Target, the molybdopterin synthase sulfur carrier subunit from Haloarculaceae (possibly one domain of it): MQVEVEFEFYATLRDAVGERTLTRTVPEGATVTEALRTLTGEYPSLGPLLFDGEGRLRPHVSVLVDGERTEGGRSLAGGETVGAAPAVAGGRDGASSTEGAR

Starting design, a 93-residue minibinder: SRREVRRLQRRYRRKAERLAREGDAMGVNDAMFDLEGALARLGVSEERIRRIARREHRRQLRYLERKGSRFRNPEAARRAARFMRSIVEAYAQ

A model of the two together, with the target as the first chain:
Amino acid sequence: MQVEVEFEFYATLRDAVGERTLTRTVPEGATVTEALRTLTGEYPSLGPLLFDGEGRLRPHVSVLVDGERTEGGRSLAGGETVGAAPAVAGGRDGASSTEGAR
Amino acid sequence: SRREVRRLQRRYRRKAERLAREGDAMGVNDAMFDLEGALARLGVSEERIRRIARREHRRQLRYLERKGSRFRNPEAARRAARFMRSIVEAYAQ
Repeated sequence: MQVEVEFEFYATLRDAVGERTLTRTVPEGATVTEALRTLTGEYPSLGPLLFDGEGRLRPHVSVLVDGERTEGGRSLAGGETVGAAPAVAGGRDGASSTEGAR
Repeated sequence: SRREVRRLQRRYRRKAERLAREGDAMGVNDAMFDLEGALARLGVSEERIRRIARREHRRQLRYLERKGSRFRNPEAARRAARFMRSIVEAYAQ
């Protein structure tokens, strides 16, 4: 089953997509990371900015759902707004996280 | 140089102010992240970028929180403010 999510991209990610926002469908229950990955075939420059050579979300990419910073492993139910931005000092909560981003 | 850093800060701050007057909350956030990128390309250290960006993000956050209902899309303005608040908190560490 496919659900609809809106994406908001900032800075170099916005440049890679060519627009600030777009709407796509993703499988119900897809994680934020999985949802972002569905776009990389469409936007060849986006993948290297989001993911490292092993396919993991880069630590310097902040991801958000409905404006709240979250981890790549958070599941989507449909109707959310997924945001992504490159943050120079790292976008995840690094104080307690060892492998918290998914 | 310090002069170039101040010029970049002023340029992006003015851009963010224009976008705010136009009701473009996402654009305000975008300008602030563009500033970070510009400073990085100029060779500014990550530590210094974090300090500069935290100050500038906090300035814009106060504006978004006070004037959010004036923005073209109030829901987008609330998302933008939440995002910016989280960035200010992250950079305080």

The site spanned the target's strand residues Glu8, Tyr10, Leu64, Thr81 and Ala85, the charged side chains of Arg14 and Arg20, and loops at Asp66 to Arg69 and Val88 to Ala89. The binder met it with helices 2, 3 and 4 and a loop residue, Asp24. Every structure and outcome described here was computed rather than measured. Each mutant was made from the baseline, the best binder design up to that point, and compared with it.

## Mutant 1: positions 26 and 86

Met26→Asp and Ser86→Glu were made together. Met26, in helix 2, had rested against the target's Glu8, Tyr10, Arg20 and Thr21, and Ser86, in helix 4, against its Arg69. The mutant ranked far lower, with no reliable binding pose. A short carboxylate near the target's Glu8 may have been a poor substitute for a long nonpolar chain, though either mutation could have been responsible.

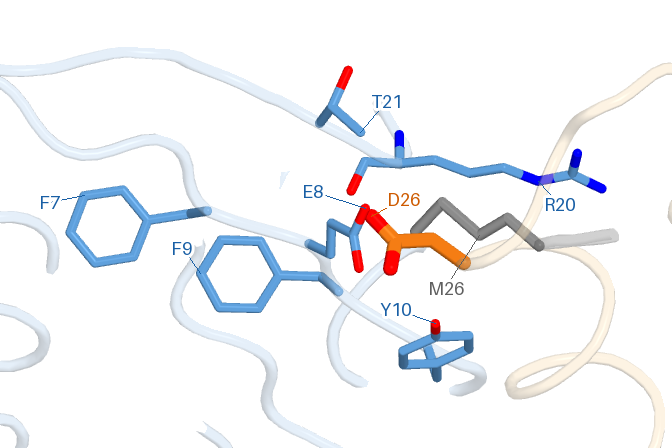
Met26→Asp laid onto the baseline pose near the target's Glu8, Tyr10, Arg20 and Thr21, with the old side chain gray, the new one orange and target residues blue. Throughout, dashed lines are the polar contacts of just the one model drawn; the text counts only contacts that most of the models share.

## Mutant 2: position 36

Glu36→Trp replaced a helix 2 residue that touched the target's Val88 and hydrogen-bonded to its backbone. Predicted affinity decreased sharply, and the binder could not be placed with confidence. Tryptophan cannot accept a hydrogen bond as glutamate does, and its bulk may also have crowded the loop.

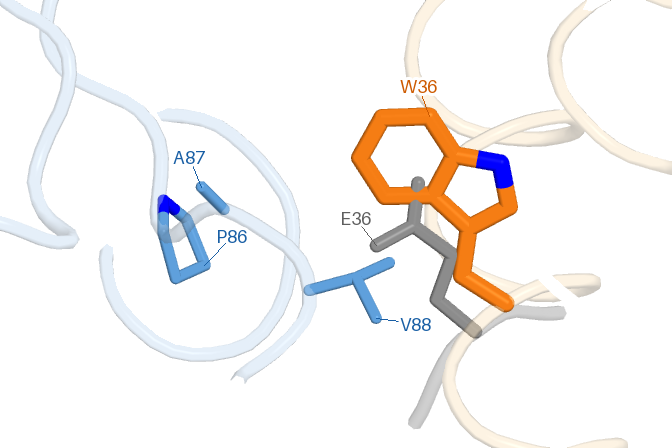
Glu36→Trp beside the target's Pro86, Ala87 and Val88.

## Mutant 3: position 33

Phe33→Val shortened a helix 2 side chain that lay against the target's Tyr10 and Ala85. This mutant ranked much lower and had no dependable pose. Valine probably could not cover the surface that the ring had buried, and it is also less comfortable in a helix.

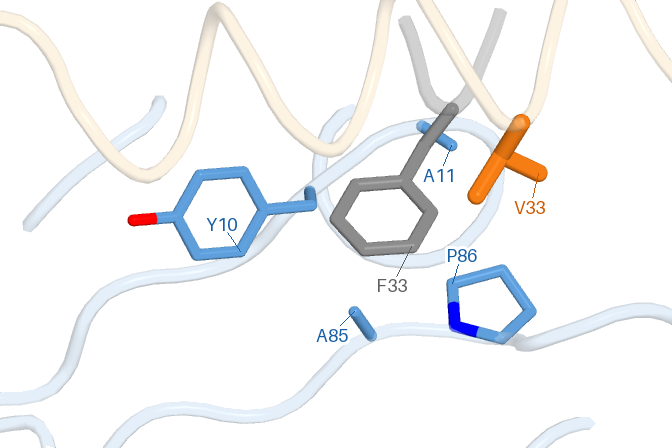
Phe33→Val laid onto the baseline pose near the target's Tyr10 and Ala85.

## Mutant 4: position 50

Arg50→Gln removed a positive charge from helix 3, where the arginine had touched the target's Ala89. The result was a large decrease in predicted affinity.

Gln50 leaned on the target's Val88 instead, and helix 4 changed its contacts too. Binder Ser86 gained a hydrogen bond to the backbone of target Arg69, but binder Arg79 lost its packing on target Asp66 and Thr81, and binder Arg82 lost its hydrogen bond to the Asp66 backbone. Arg50 may therefore have helped set how the helices sat on the target.

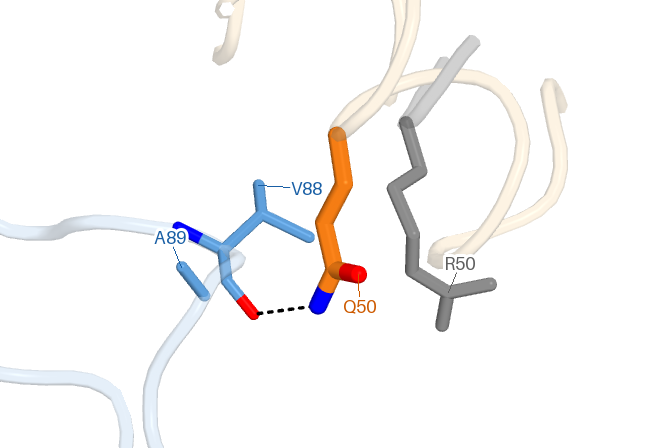
Arg50→Gln next to the target's Val88 and Ala89.

## Mutant 5: position 29

Asn29→Leu put a hydrophobic side chain where a helix 2 amide had touched the target's Tyr10. The ranking was essentially unchanged, and the baseline was kept. Leucine met the same tyrosine, which suggested that extra hydrophobicity alone offered little here.

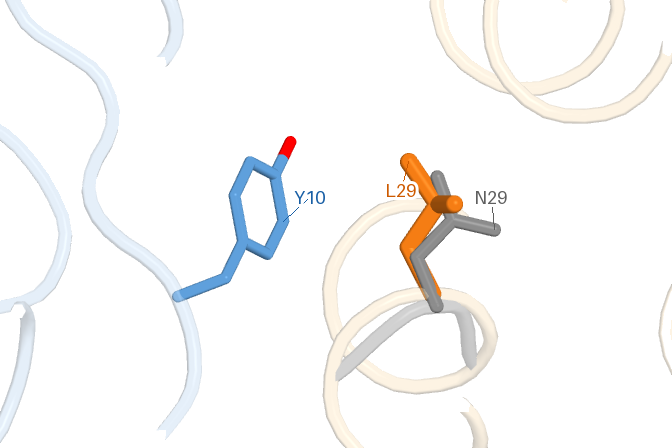
Asn29→Leu beside the target's Tyr10.

## Mutant 6: positions 79 and 86

Arg79→Lys and Ser86→Arg both lay in helix 4. Arg79 had formed a salt bridge with the target's Glu8 and packed against its Asp66, Gly67 and Thr81, while Ser86 had touched its Arg69. The pair ranked far lower, leaving the pose uncertain. Lysine kept the charge but lacked arginine's broad, flat tip, and the new Arg86 may have repelled target Arg69. The two effects could not be separated.

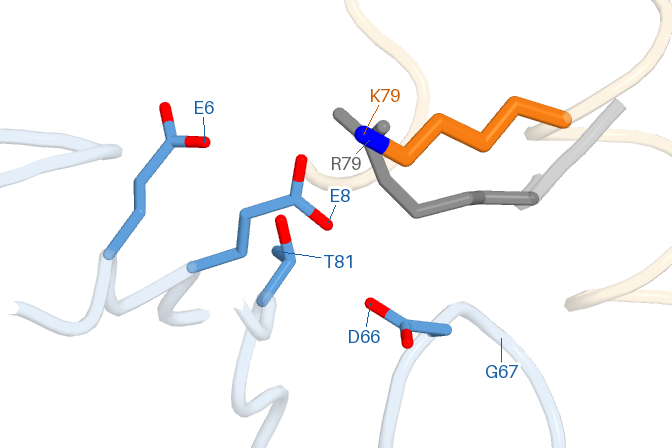
Arg79→Lys laid onto the baseline pose among the target's Glu8, Asp66, Gly67 and Thr81.

## Mutant 7: positions 36 and 86

Glu36→Gln was combined with Ser86→Gln. The glutamate had hydrogen-bonded to the backbone of target Val88, and the serine had sat against target Arg69. Predicted affinity decreased steeply, and no trustworthy pose emerged. Glutamine nearly matches glutamate in size, so the cause may have been the lost charge at 36, the added bulk at 86, or both.

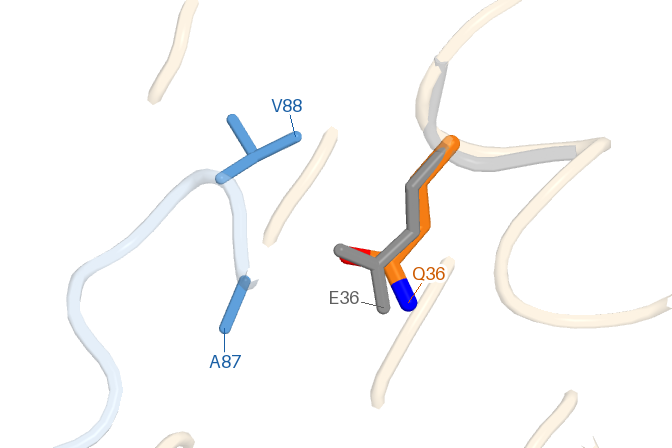
Glu36→Gln laid onto the baseline pose by the target's Ala87 and Val88.

## Mutant 8: positions 46 and 83

Glu46→Gln altered a helix 3 contact with the target's Ala89, and Phe83→Asn removed a ring from helix 4. That ring's residue had packed against the target's Tyr10, Leu64 and Ala85 and shared a backbone hydrogen bond with its Gly67. The mutant ranked far below the baseline.

Gln46 still reached target Ala89. Asn83 kept the Leu64 and Gly67 contacts and hydrogen-bonded to Tyr10, but no longer touched Ala85. Binder Glu36 also lost its hydrogen bond to target Val88. An amide may have suited the nonpolar patch at Leu64 poorly, but neither mutation was tested alone.

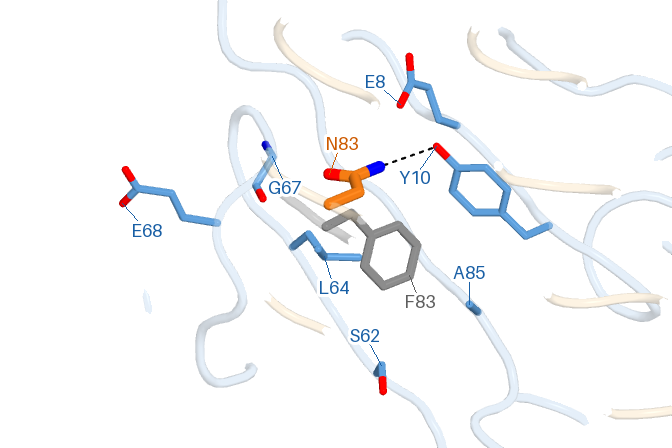
Phe83→Asn near the target's Tyr10, Leu64, Gly67 and Ala85.

## Mutant 9: position 91

Tyr91→Ala trimmed a helix 4 side chain that had rested on the target's Ala89. Predicted affinity decreased.

Alanine only grazed that residue. Binder Glu36 picked up packing with target Ala87 and a hydrogen bond to the Ala89 backbone, and binder Arg50 reached target Val88, while binder Ser86 left target Arg69. The new contacts apparently did not make up for the missing ring.

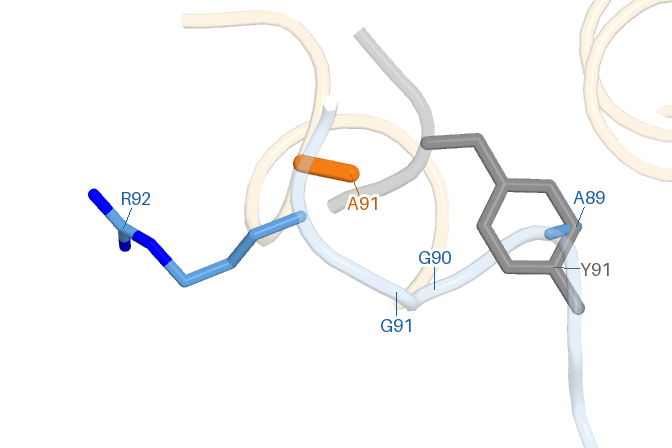
Tyr91→Ala near the target's Ala89 to Arg92, with the old binder laid onto the new pose.

## Mutant 10: positions 33 and 46

Phe33→Lys was paired with Glu46→Ala. The phenylalanine had covered the target's Tyr10 and Ala85, and the glutamate had touched its Ala89. The mutant ranked much lower and lacked a credible pose. Losing the ring was a plausible cause, given the valine result at 33, although the alanine at 46 may have contributed.

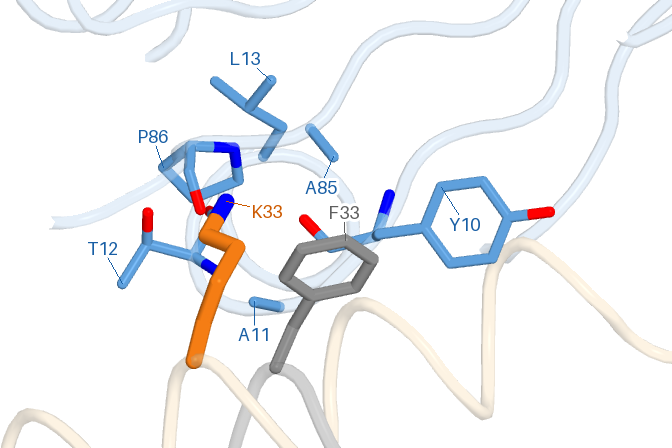
Phe33→Lys laid onto the baseline pose near the target's Tyr10, Ala11 and Ala85.

## Mutant 11: position 29

Asn29→Gln lengthened the amide side chain that touched the target's Tyr10 by one methylene. Predicted affinity increased, and this mutant became the baseline.

Gln29 still lay against the tyrosine, and the new contacts appeared elsewhere. Binder Arg50 reached target Val88, binder Phe83 reached target Arg69, and binder Tyr91 hydrogen-bonded to the Val88 backbone. A longer polar side chain may have let the binder settle more closely. Glutamine also favors helices more than asparagine, but so does leucine, which had brought no gain.

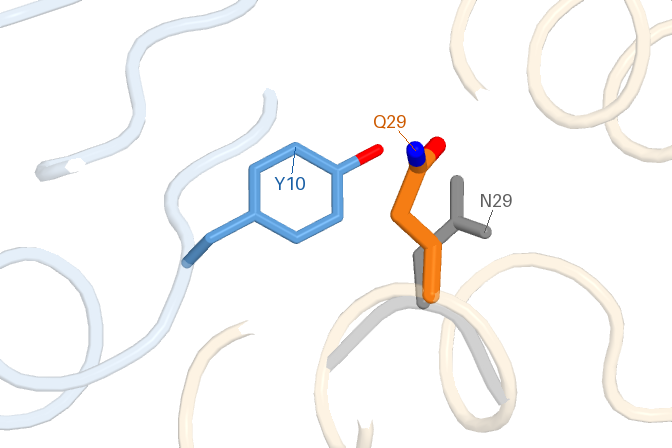
Asn29→Gln beside the target's Tyr10.

## Mutant 12: positions 36 and 82

Glu36→Phe and Arg82→Asn were added to the Gln29 baseline. Glu36 had hydrogen-bonded to the backbone of target Val88. Arg82, in helix 4, had done the same with target Asp66 while touching Gly67. The ranking was far lower, with no convincing pose. An aromatic at 36 recalled the tryptophan mutant, but the shorter, uncharged Asn82 could also have weakened the fit to the acidic loop.

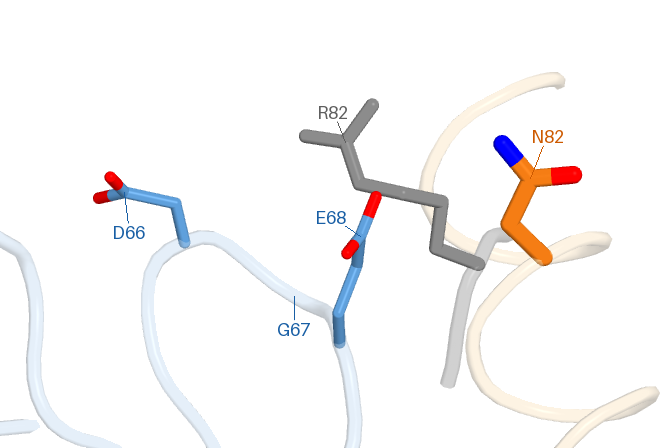
Arg82→Asn by the target's Asp66, Gly67 and Glu68.

## Mutant 13: positions 34 and 83

Asp34→Glu lengthened a helix 2 residue that formed a salt bridge with the target's Arg14. Alongside it, Phe83→Lys replaced the residue that packed against the target's Tyr10, Leu64, Arg69 and Ala85 and bonded to Gly67 through its backbone. Predicted affinity decreased greatly, and the pose became unreliable. A positive charge between Leu64 and Arg69 seemed the likelier problem, though altered salt-bridge geometry was not ruled out.

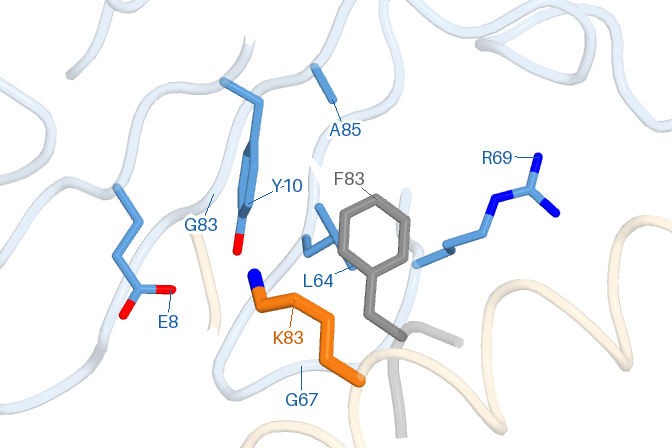
Phe83→Lys laid onto the baseline pose among the target's Tyr10, Leu64, Gly67, Arg69 and Ala85.

## Mutant 14: position 26

Met26→Val shortened the side chain that spanned the target's Glu8, Tyr10, Arg20 and Thr21. The mutant ranked lower. Valine stayed in touch with Tyr10 and Arg20 but fell short of Glu8 and Thr21, suggesting that this position needed reach as well as nonpolar character.

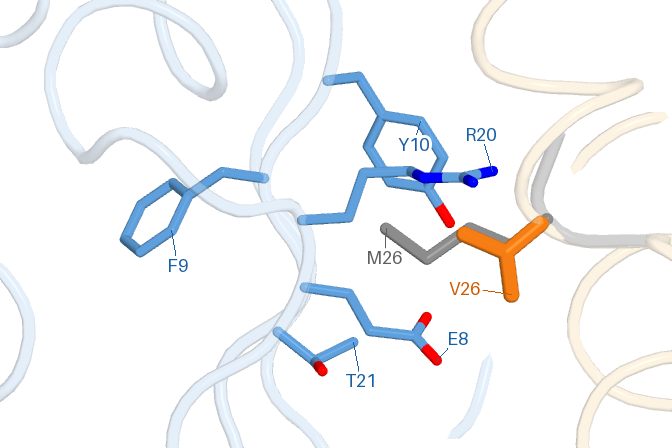
Met26→Val near the target's Glu8, Tyr10, Arg20 and Thr21.

## Mutant 15: positions 29 and 86

Gln29→Asp and Ser86→Glu introduced acids where the binder had touched the target's Tyr10 and Arg69, respectively. A large decrease in predicted affinity followed, and no pose was well supported. Aspartate may have been too short or too costly to bury against the tyrosine. Glu86 had also been present in the first mutant, so it remained a suspect despite its chance to pair with Arg69.

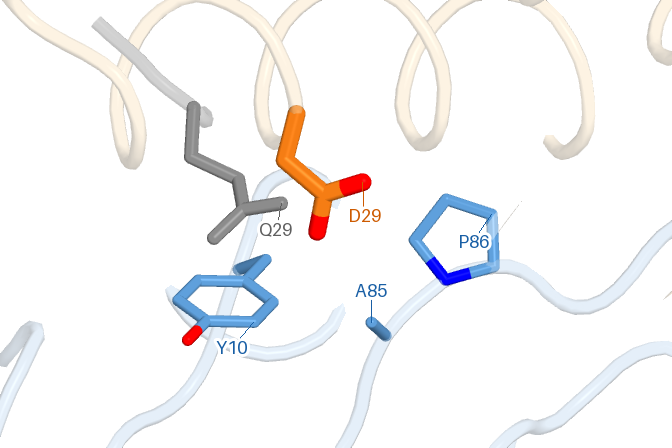
Gln29→Asp near the target's Tyr10, Ala85 and Pro86.

## Mutant 16: positions 49 and 83

Ile49→Leu was combined with Phe83→Thr. Ile49, in helix 3, had packed against the target's Val88. Phe83 had met its Tyr10, Leu64, Arg69 and Ala85, with a backbone hydrogen bond to Gly67. This mutant ranked higher and replaced the baseline.

Leu49 made only a glancing contact with target Ala89. Thr83 gave up Tyr10, Arg69 and Ala85, but kept Leu64 and the backbone bond and added a side-chain hydrogen bond to the Gly67 backbone. Binder Arg82 gained contact with target Glu68, while binder Tyr91 lost its hydrogen bond to target Val88. Threonine offers a methyl group for packing beside a hydroxyl for bonding, which may explain why it fitted where asparagine and lysine had not appeared to. The credit could not be divided between the two mutations.

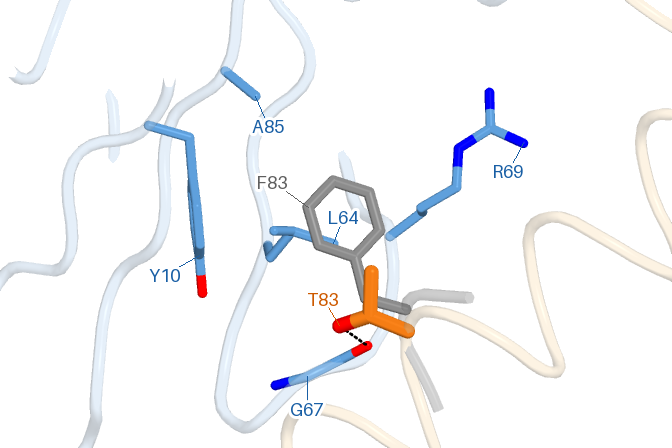
Phe83→Thr among the target's Tyr10, Leu64, Gly67, Arg69 and Ala85.

## The final design

The best design was mutant 16, carrying Asn29→Gln, Ile49→Leu and Phe83→Thr. It ranked far higher than the start, and its interface was predicted with confidence.

Final sequence: SRREVRRLQRRYRRKAERLAREGDAMGVQDAMFDLEGALARLGVSEERLRRIARREHRRQLRYLERKGSRFRNPEAARRAARTMRSIVEAYAQ

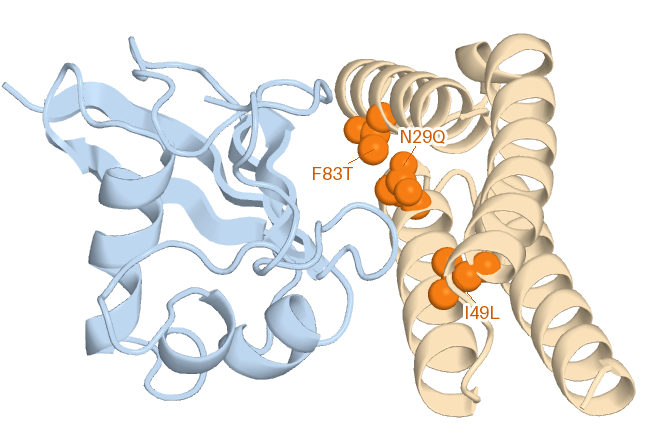
The final complex, with the target pale blue, the binder pale orange and the side chains that differ from the start as orange spheres.

## What the target favored

The predictions favored a helix 2 that surrounded the target's Tyr10 with a long nonpolar chain at 26, glutamine at 29 and an aromatic ring at 33. Beside these, binder Asp30 and Asp34 paired with target Arg14, Asp30 also bonded to the Ala11 backbone, and binder Asp24 paired with target Arg20. None of these acids was changed alone, so their value was inferred from their contacts.

On helix 4, the favored design had Arg79 against target Glu8, Arg82 along the Asp66 loop and a ring at 91 against Ala89. Position 83 did not require an aromatic: threonine, in the company of Leu49, served to meet Leu64 and Gly67. Serine looked the safest choice at 86, since every mutant with a larger residue there ranked far lower, although each carried a second mutation.

The predictions argued against shortening binder residues 26, 33 or 91, and less directly against aspartate at 29 or asparagine or lysine at 83. They also favored keeping Glu36 and Arg50. Neither was among the final design's contacts, yet every mutant that replaced one of them had a much lower predicted affinity.